Editing a minibinder against an HTH asnC-type domain-containing protein

The target was an HTH asnC-type domain-containing protein, with this sequence: MGATRDTMDLRILDLLQANALLTADQLAGRLPLSASAIARRIRRLRESGVIAADVSVLSEDVGPFLSAVVQVQMDRHALAAVEALLRRLTASPQVQLFLEVSGTFDLMLLVTVKDMDAFNAFADTMLASDPVVRRYETSFVKRRRKFSTALPLDIEQG

The binder started from this sequence: SEEELEERDEAEDEELIRNFLDAMIFHGRRAIRRGASDEEVERLVRGFIRIMVREYRMLLRARARR

A model of the two together, with the target as the first chain:
């Protein structure tokens, strides 16, 4: 994987994370680099995995959908059983966000499904049936006020 | 103390009920605005209740083991 993260790489990333449709020519108008140099940097950043994905973010208007924040408390179990649960949750297409967290709960999930029946099926098969899961608490999303992938980059002007 | 545990348990029960009631009101109202039938709204509410009952049973089991 290529090294990253000189100042120009960070400026390119900052602009692209706000608008991935910016072309190398457009970026060259804002940076002291040629379009060809920018294109090479972008290719390297994608190949190295620094740019992890290029996806369209859809409006909830394509729905309806049902979302819930699910916090999970685990029992003490063999490492293999815990890892199996984590792998299944990571692989689940209904899980939009999966965090291991500090505090009373061990896991935090953002689960999005088509309707309440689908949510019940998810909870039954993925959580309630697993002996690693001691308990879970569900908070249903009323409105998604913000959903951002942006990261705070340390940008120097220059 | 036993009194502190009882107060905490009551607070947890109240929060669980408030959480699901709040969700049922919000999603039920939205479904009605979108033209849902009485049967569709009933099914939605039953779905919330099923999850709430499941979570409460798990909570009670957790309390019994402390």
């Amino acid at each position: 994987m290529g090294a990253t993260r000189d100042t120009m790489d960070l400026r390119i990333l900052d602009l692209l994370q706000a608008n991935a449709l910016l072309t190398a020519d457009q970026l060259a108008g804002r940076l002291p680099l040629s379009a060809s140099a920018i294109a090479r940097r972008i290719r390297r950043l994608r190949e190295s995995g620094v740019i992890a994905a290029d996806v369209s973010v859809l409006s909830e208007d394509v729905g309806p959908f049902l979302s819930a924040v699910v916090q999970v408390q685990m029992d003490r179990h063999a490492l293999a059983a815990v890892e199996a649960l984590l792998r299944r949750l990571t692989a689940s297409p209904q899980v939009q966000l999966f965090l291991e967290v500090s505090g009373t709960f061990d896991l935090m999930l953002l689960v999005t499904v088509k309707d309440m029946d689908a949510f019940n099926a998810f909870a039954d098969t993925m959580l309630a049936s697993d002996p690693v899961v001691r308990r879970y608490e569900t908070s249903f999303v009323k409105r998604r006020r913000k959903f951002s992938t942006a990261l705070p980059l340390d940008i120097e002007q220059g | 103390s036993e009194e502190e545990l009882e107060e905490r348990d009551e607070a947890e029960d109240e929060e669980l009920i408030r959480n699901f009631l709040d969700a049922m009101i919000f999603h039920g109202r939205r479904a009605i605005r979108r033209g849902a039938s009485d049967e569709e709204v009933e099914r939605l509410v039953r779905g919330f209740i099923r999850i709430m009952v499941r979570e409460y049973r798990m909570l009670l089991r957790a309390r019994a083991r402390r």

Every structure and binding outcome here was predicted by computer, and none was measured.

1. We begin with D22→Q, in the binder's first helix, where the aspartate formed a salt bridge with the target's K142. Predicted affinity for this variant went down, so the starting design remained the best so far, our incumbent. The neutral glutamine only grazed K142, although that alone did not establish the missing salt bridge as the cause.

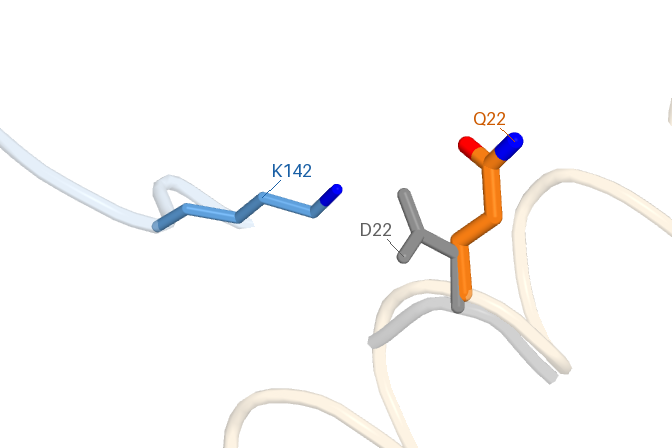
Binder edit D22→Q beside target K142, with the old side chain in gray, the new one in orange and the target in blue. Throughout, dashed lines are the polar contacts of just the one model drawn; some don't hold up in repeat predictions, and the text doesn't count them.

2. Next came I51→E/E55→D, in the second helix. I51 lay against the target's F119, N120 and F140, while E55 rested along target strand residues Y136 to T138, hydrogen-bonding to the backbone and side chain of T138. According to the prediction, the pair made the binder no better or worse at holding the target, and it was not kept. E51 hydrogen-bonded to target N120 and Y136, and the shorter D55 still bonded to T138, though not to its backbone. Binder R54 lost its salt bridge to target D124, while binder E12 gained one to target R135. Gains and losses may have cancelled.

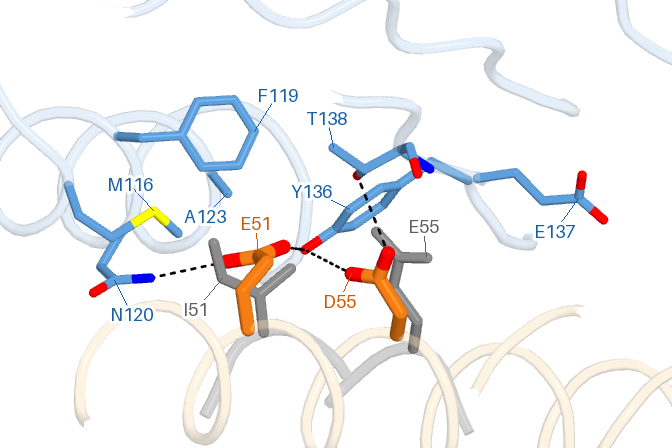
Binder edits I51→E/E55→D among target residues including F119, N120, Y136 and T138.

3. E55→R reversed the charge of the glutamate that hydrogen-bonded to target T138. In this variant, the modelled interaction with the target was greatly weakened, and the incumbent stayed. The binder could not be placed reliably, so its new contacts were unknown. A plausible reason was that arginine, a long hydrogen-bond donor, could not replace a carboxylate accepting bonds from the strand.

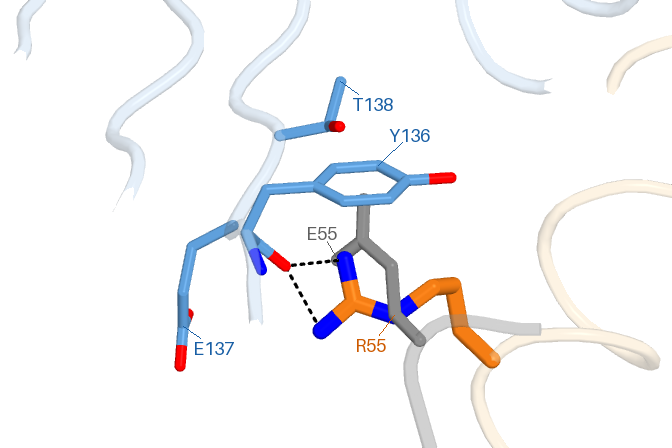
Binder edit E55→R with target Y136, E137 and T138.

4. The edit V53→L enlarged a second-helix residue that had no lasting contact with the target. The binder's predicted hold came out neither tighter nor looser, and valine stayed. Leucine did not engage the target either, which probably explained the indifference.

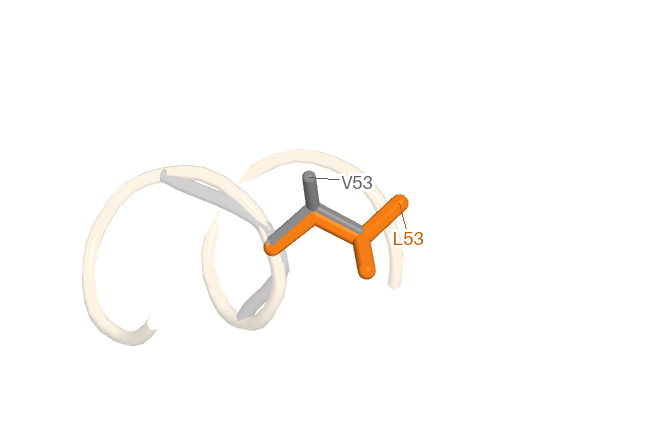
Binder edit V53→L, with no target residue near enough to draw.

5. R65→N changed the end of the second helix, where the arginine formed a salt bridge with target D75 but also sat near the positive charge of target R134. The computed outcome for engagement of the target was essentially no change, and the edit was dropped. Asparagine just brushed R134, and binder M58 picked up contact with target V133. Giving up an attraction and a repulsion together may have left the balance even.

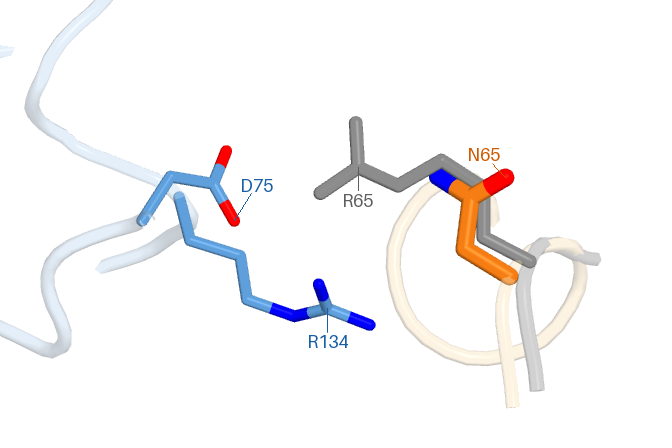
Binder edit R65→N with target D75 and R134.

6. N19→H replaced a first-helix asparagine that hydrogen-bonded to the backbone of target T138. This edit was expected to lower affinity sharply, so N19 stayed. Yet histidine also bonded to that backbone, and binder R43 gained a salt bridge to target D117, so the contacts did not explain the loss. Perhaps the ring fitted beside the strand less well than the compact amide.

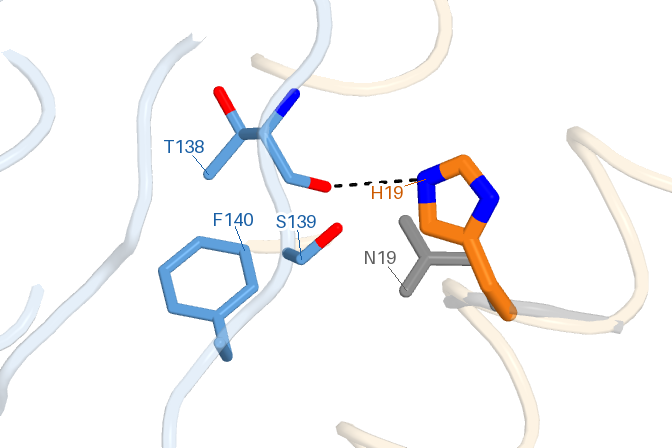
Binder edit N19→H with target T138, S139 and F140.

7. H27→F exchanged one ring for another in the first helix, where the histidine hydrogen-bonded to the backbone of target V141. Predicted affinity went up, and this variant became the incumbent. Phenylalanine gave up the hydrogen bond and settled against the target's L66 and F140. Covering those hydrophobic side chains was probably worth more than a polar bond that water could also supply.

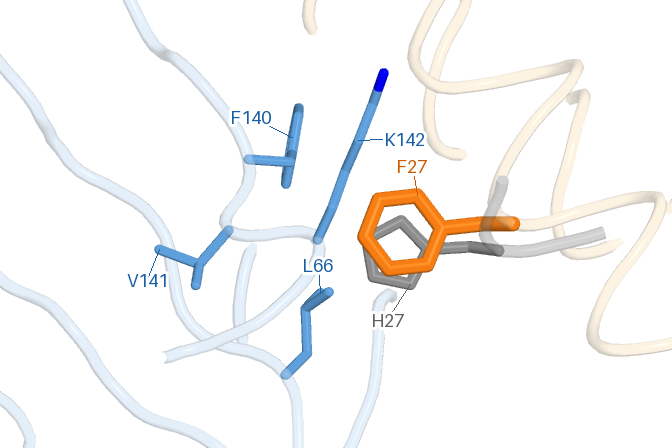
Binder edit H27→F with target L66, F140, V141 and K142.

8. With F27 in place, N19→L/M58→D altered both helices. N19 bonded to the backbone of target T138, and M58 lay across the target's A128, V133, R135 and Y136. According to the prediction, the pair made the binder far worse at holding the target, and it was discarded. Leucine found no stable contact, and aspartate retained only R135. Leucine's side chain could not hydrogen-bond, and a short, charged aspartate was likely a poor substitute for methionine's nonpolar reach, but the two effects could not be separated.

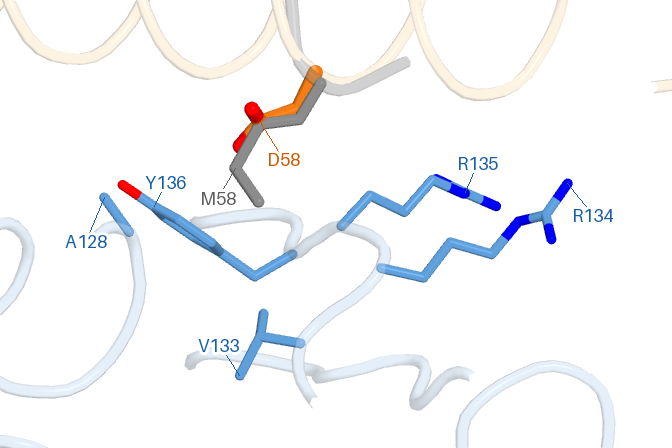
Binder edit M58→D with target A128, V133, R134, R135 and Y136.

9. Then came E12→Q/I51→S. Binder E12 only skimmed target R135, whereas I51 pressed against the target's M116, F119, N120 and F140. In this variant, the predicted interaction was greatly strengthened, and both edits entered the incumbent. Q12 remained at the fringe, and S51 made only light contact with isoleucine's former partners. Although binder L44 and E55 lost some packing, binder R50 and R54 now leaned on target N120, with R54 hydrogen-bonding to it. The smaller residue at 51 may have let these arginines close in, though this variant could not divide the credit between the edits.

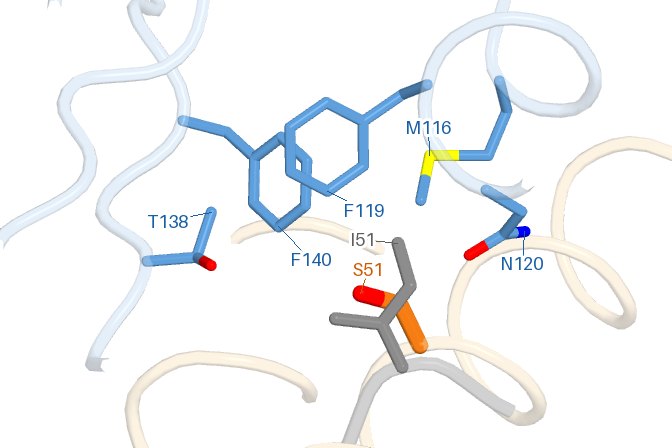
Binder edit I51→S with target M116, F119, N120, T138 and F140.

10. A23→L enlarged a first-helix alanine that sat against target F140. The effect on the binder's modelled hold was a loosening, so alanine stayed. Leucine still met F140, but binder F20 lost its own contact with that ring, and new packing between binder R54 and target Y136 did not make up the difference. The larger side chain probably crowded its neighbour off F140.

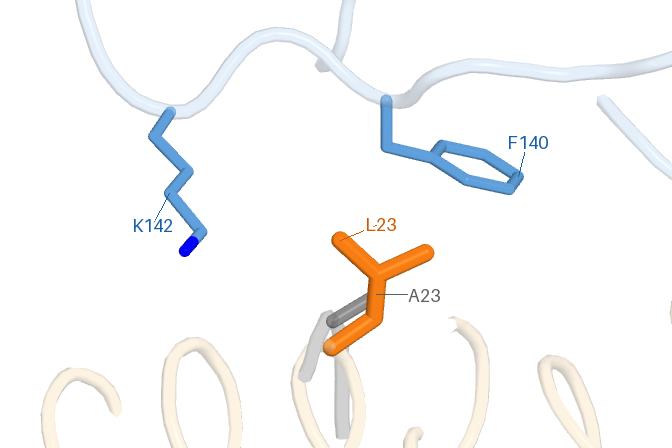
Binder edit A23→L with target F140 and K142.

11. S51→R put a long, charged side chain where serine had lightly touched the target's M116, F119, N120 and F140. The predicted outcome for engagement of the target was a large loss, and the incumbent stood. R51 itself was well connected, with hydrogen bonds to target N120 and Y136 and a salt bridge to target D124. But binder R54 lost its bond to N120 and its packing against target A123 and A128. The new arginine seemed to have taken space that R54 used to better effect.

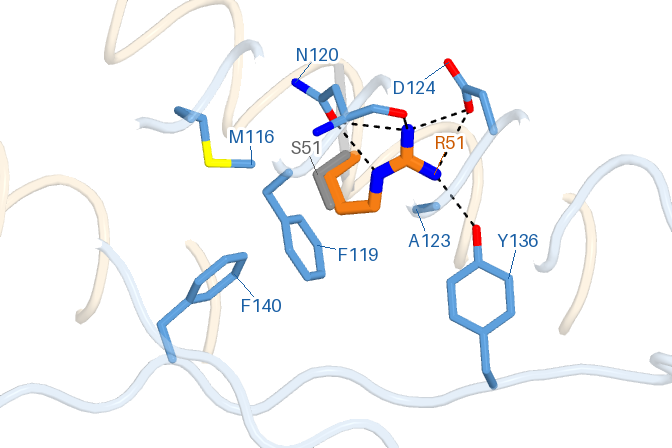
Binder edit S51→R among target residues including F119, N120, A123, D124 and Y136.

12. S51→M offered a flexible, nonpolar side chain to the same target patch that serine only grazed. The edit was expected to lower affinity, and it was not kept. Methionine nestled against the target's M116, F119, T138 and F140, and its backbone bonded to target N120, while binder R54 lost a hydrogen bond to target Y136. Again, bulk at 51 appeared to come at R54's expense.

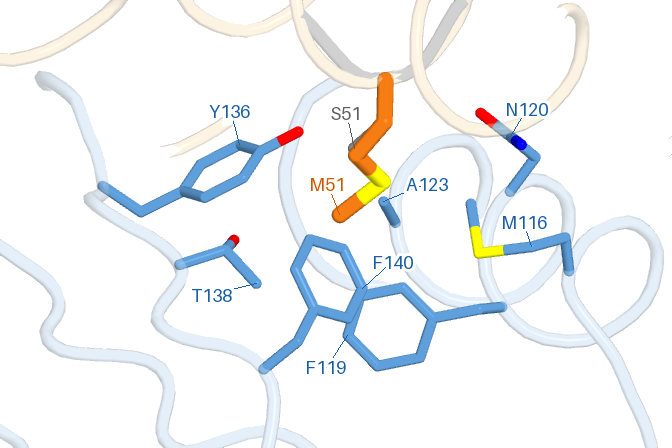
Binder edit S51→M among target residues including M116, F119, N120, T138 and F140.

13. D22→G/R30→Q removed charges from the first helix. D22 paired with target K142, and R30 made glancing contact with target F65 and K142. Predicted affinity stayed about the same, and the incumbent was unchanged. Neither new residue kept steady contact with the target. The salt bridge therefore looked dispensable here, suggesting that the earlier loss with Q22 reflected glutamine itself or the design it was tested in.

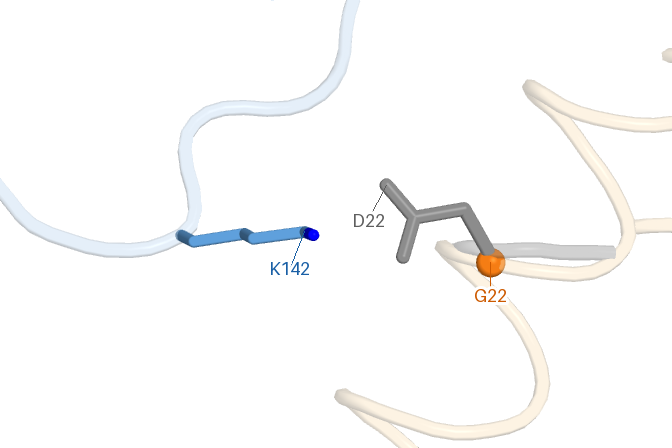
Binder edit D22→G with target K142.

14. In A23→S/E55→Y, the residues replaced were the alanine against target F140 and the glutamate hydrogen-bonded to target T138. According to the prediction, this left the binder much worse at holding the target, and neither edit was carried forward. Serine scarcely met F140. Tyrosine lay along target Y136 and E137 and bonded to E137 instead of T138, while binder R54 lost its grip on target N120 and A123. Losing the T138 bonds was a likely cause, in line with E55→R, but the polar serine could have contributed.

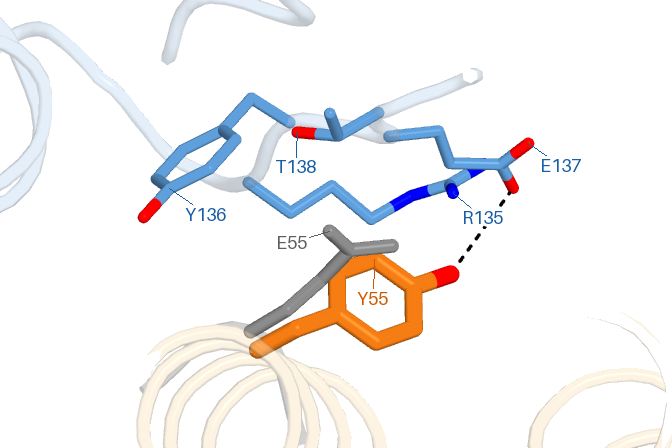
Binder edit E55→Y with target R135, Y136, E137 and T138.

15. S51→A removed the hydroxyl from the serine that skimmed the target's M116, F119, N120 and F140. In this variant, the computed interaction was preserved, and the incumbent kept its serine. Alanine touched the same residues just as lightly, which suggested that small size mattered more than the hydroxyl.

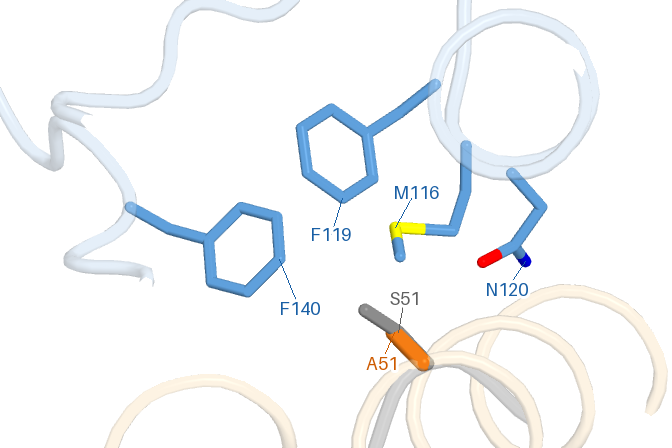
Binder edit S51→A with target M116, F119, N120 and F140.

16. The edit S51→V placed a branched side chain at that lightly touched patch around target F119 and N120. The binder's predicted hold became looser, and serine stayed. Valine fitted against the target's M116, F119 and F140, and binder L44 and E55 recovered their earlier packing, but binder R54 came away from target N120 and A123. This partly undid the rearrangement seen with E12→Q/I51→S, and implied that even valine was too bulky.

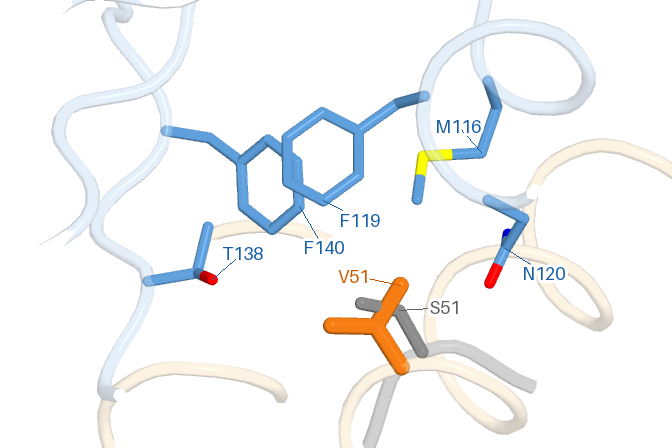
Binder edit S51→V with target M116, F119, N120, T138 and F140.

17. D22→G, now on its own, removed the side chain that paired with target K142. The modelled outcome for engagement of the target was no real change, and the aspartate was retained. Glycine had no persistent contact with the target. The salt bridge probably contributed little, as often happens when charges are also well solvated by water.

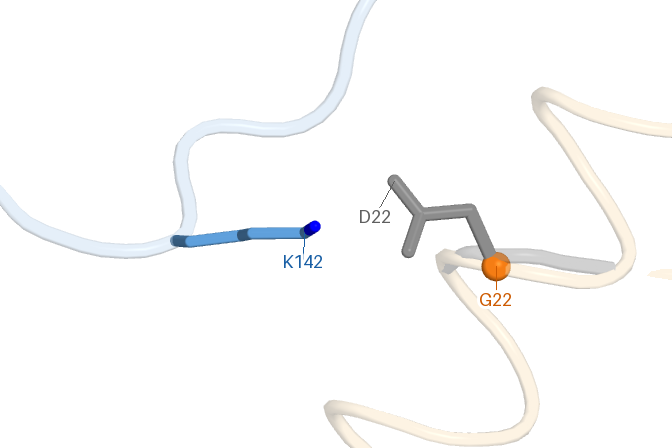
The single binder edit D22→G beside target K142.

18. R66→E reversed the charge of the binder's C-terminal residue, which lay just within reach of target R134. The edit was expected to leave affinity intact, and it was not adopted. Glutamate also made only marginal contact with R134. The chain end was perhaps too loosely placed for an opposite charge to matter.

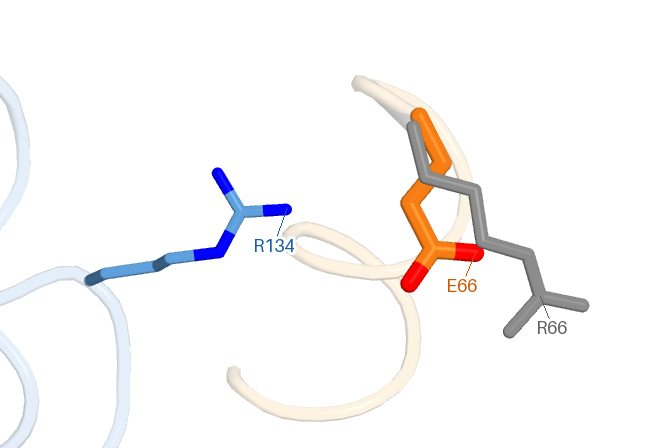
Binder edit R66→E with target R134.

19. F27→I put a branched aliphatic side chain in place of the ring resting on the target's L66 and F140. Predicted affinity went down, and phenylalanine stayed. Isoleucine hardly reached either partner, so hydrophobic character alone seemed insufficient without the ring's length and flat face.

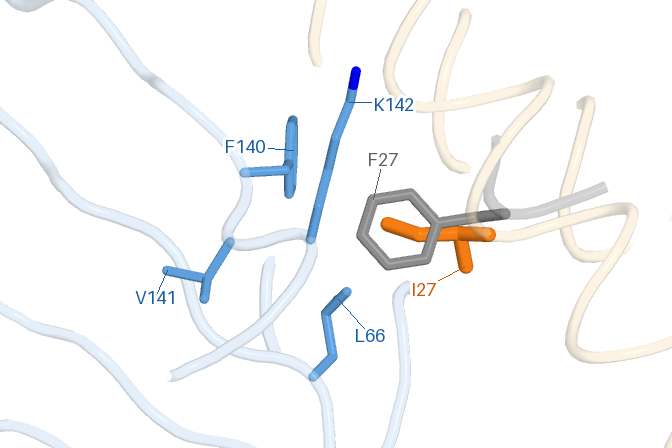
Binder edit F27→I with target L66, F140, V141 and K142.

The best design overall was variant 9, carrying E12→Q/H27→F/I51→S. It was predicted to bind far better than the starting design, and its interface was modelled with confidence.

Its sequence was: SEEELEERDEAQDEELIRNFLDAMIFFGRRAIRRGASDEEVERLVRGFIRSMVREYRMLLRARARR

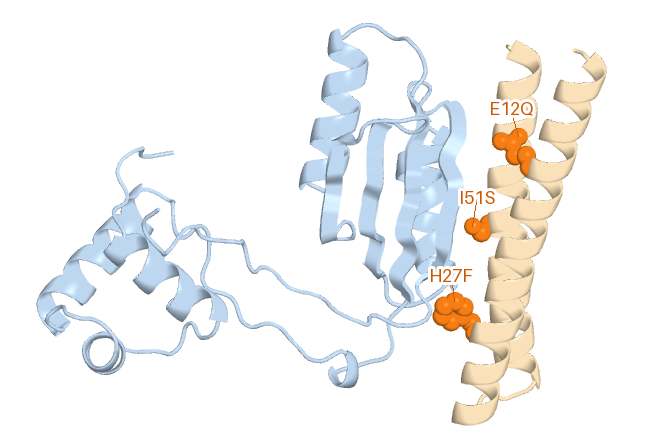
The whole final complex, with the target in pale blue, the binder in pale orange and the side chains that differ from the start as orange spheres.

So what did this target want from a binder? Along the first helix, the predictions favored a close hydrophobic fit around target F140. Binder F20 and a small A23 lay against that ring, joined by F48 from the second helix, and a phenylalanine at binder position 27 reached both F140 and target L66. At target T138 they favored hydrogen-bonding partners, with asparagine at binder position 19 and an acidic side chain at 55. Glutamate served there, and aspartate was tolerated in a paired edit. Binder M58 covered the neighbouring target surface, although it was never tested alone.

At binder position 51 the predictions favored serine or alanine, apparently because a small residue left R54 room to engage the target's N120, A123, D124 and Y136. Larger residues made more contact of their own and still lowered predicted affinity. The edits tried at binder positions 30, 53, 65 and 66 mattered little, and position 22 tolerated glycine, though glutamine fared worse. What the predictions advised against in the binder was added bulk at 23 or 51, isoleucine in place of the ring at 27, replacing N19, and giving up the carboxylate at 55.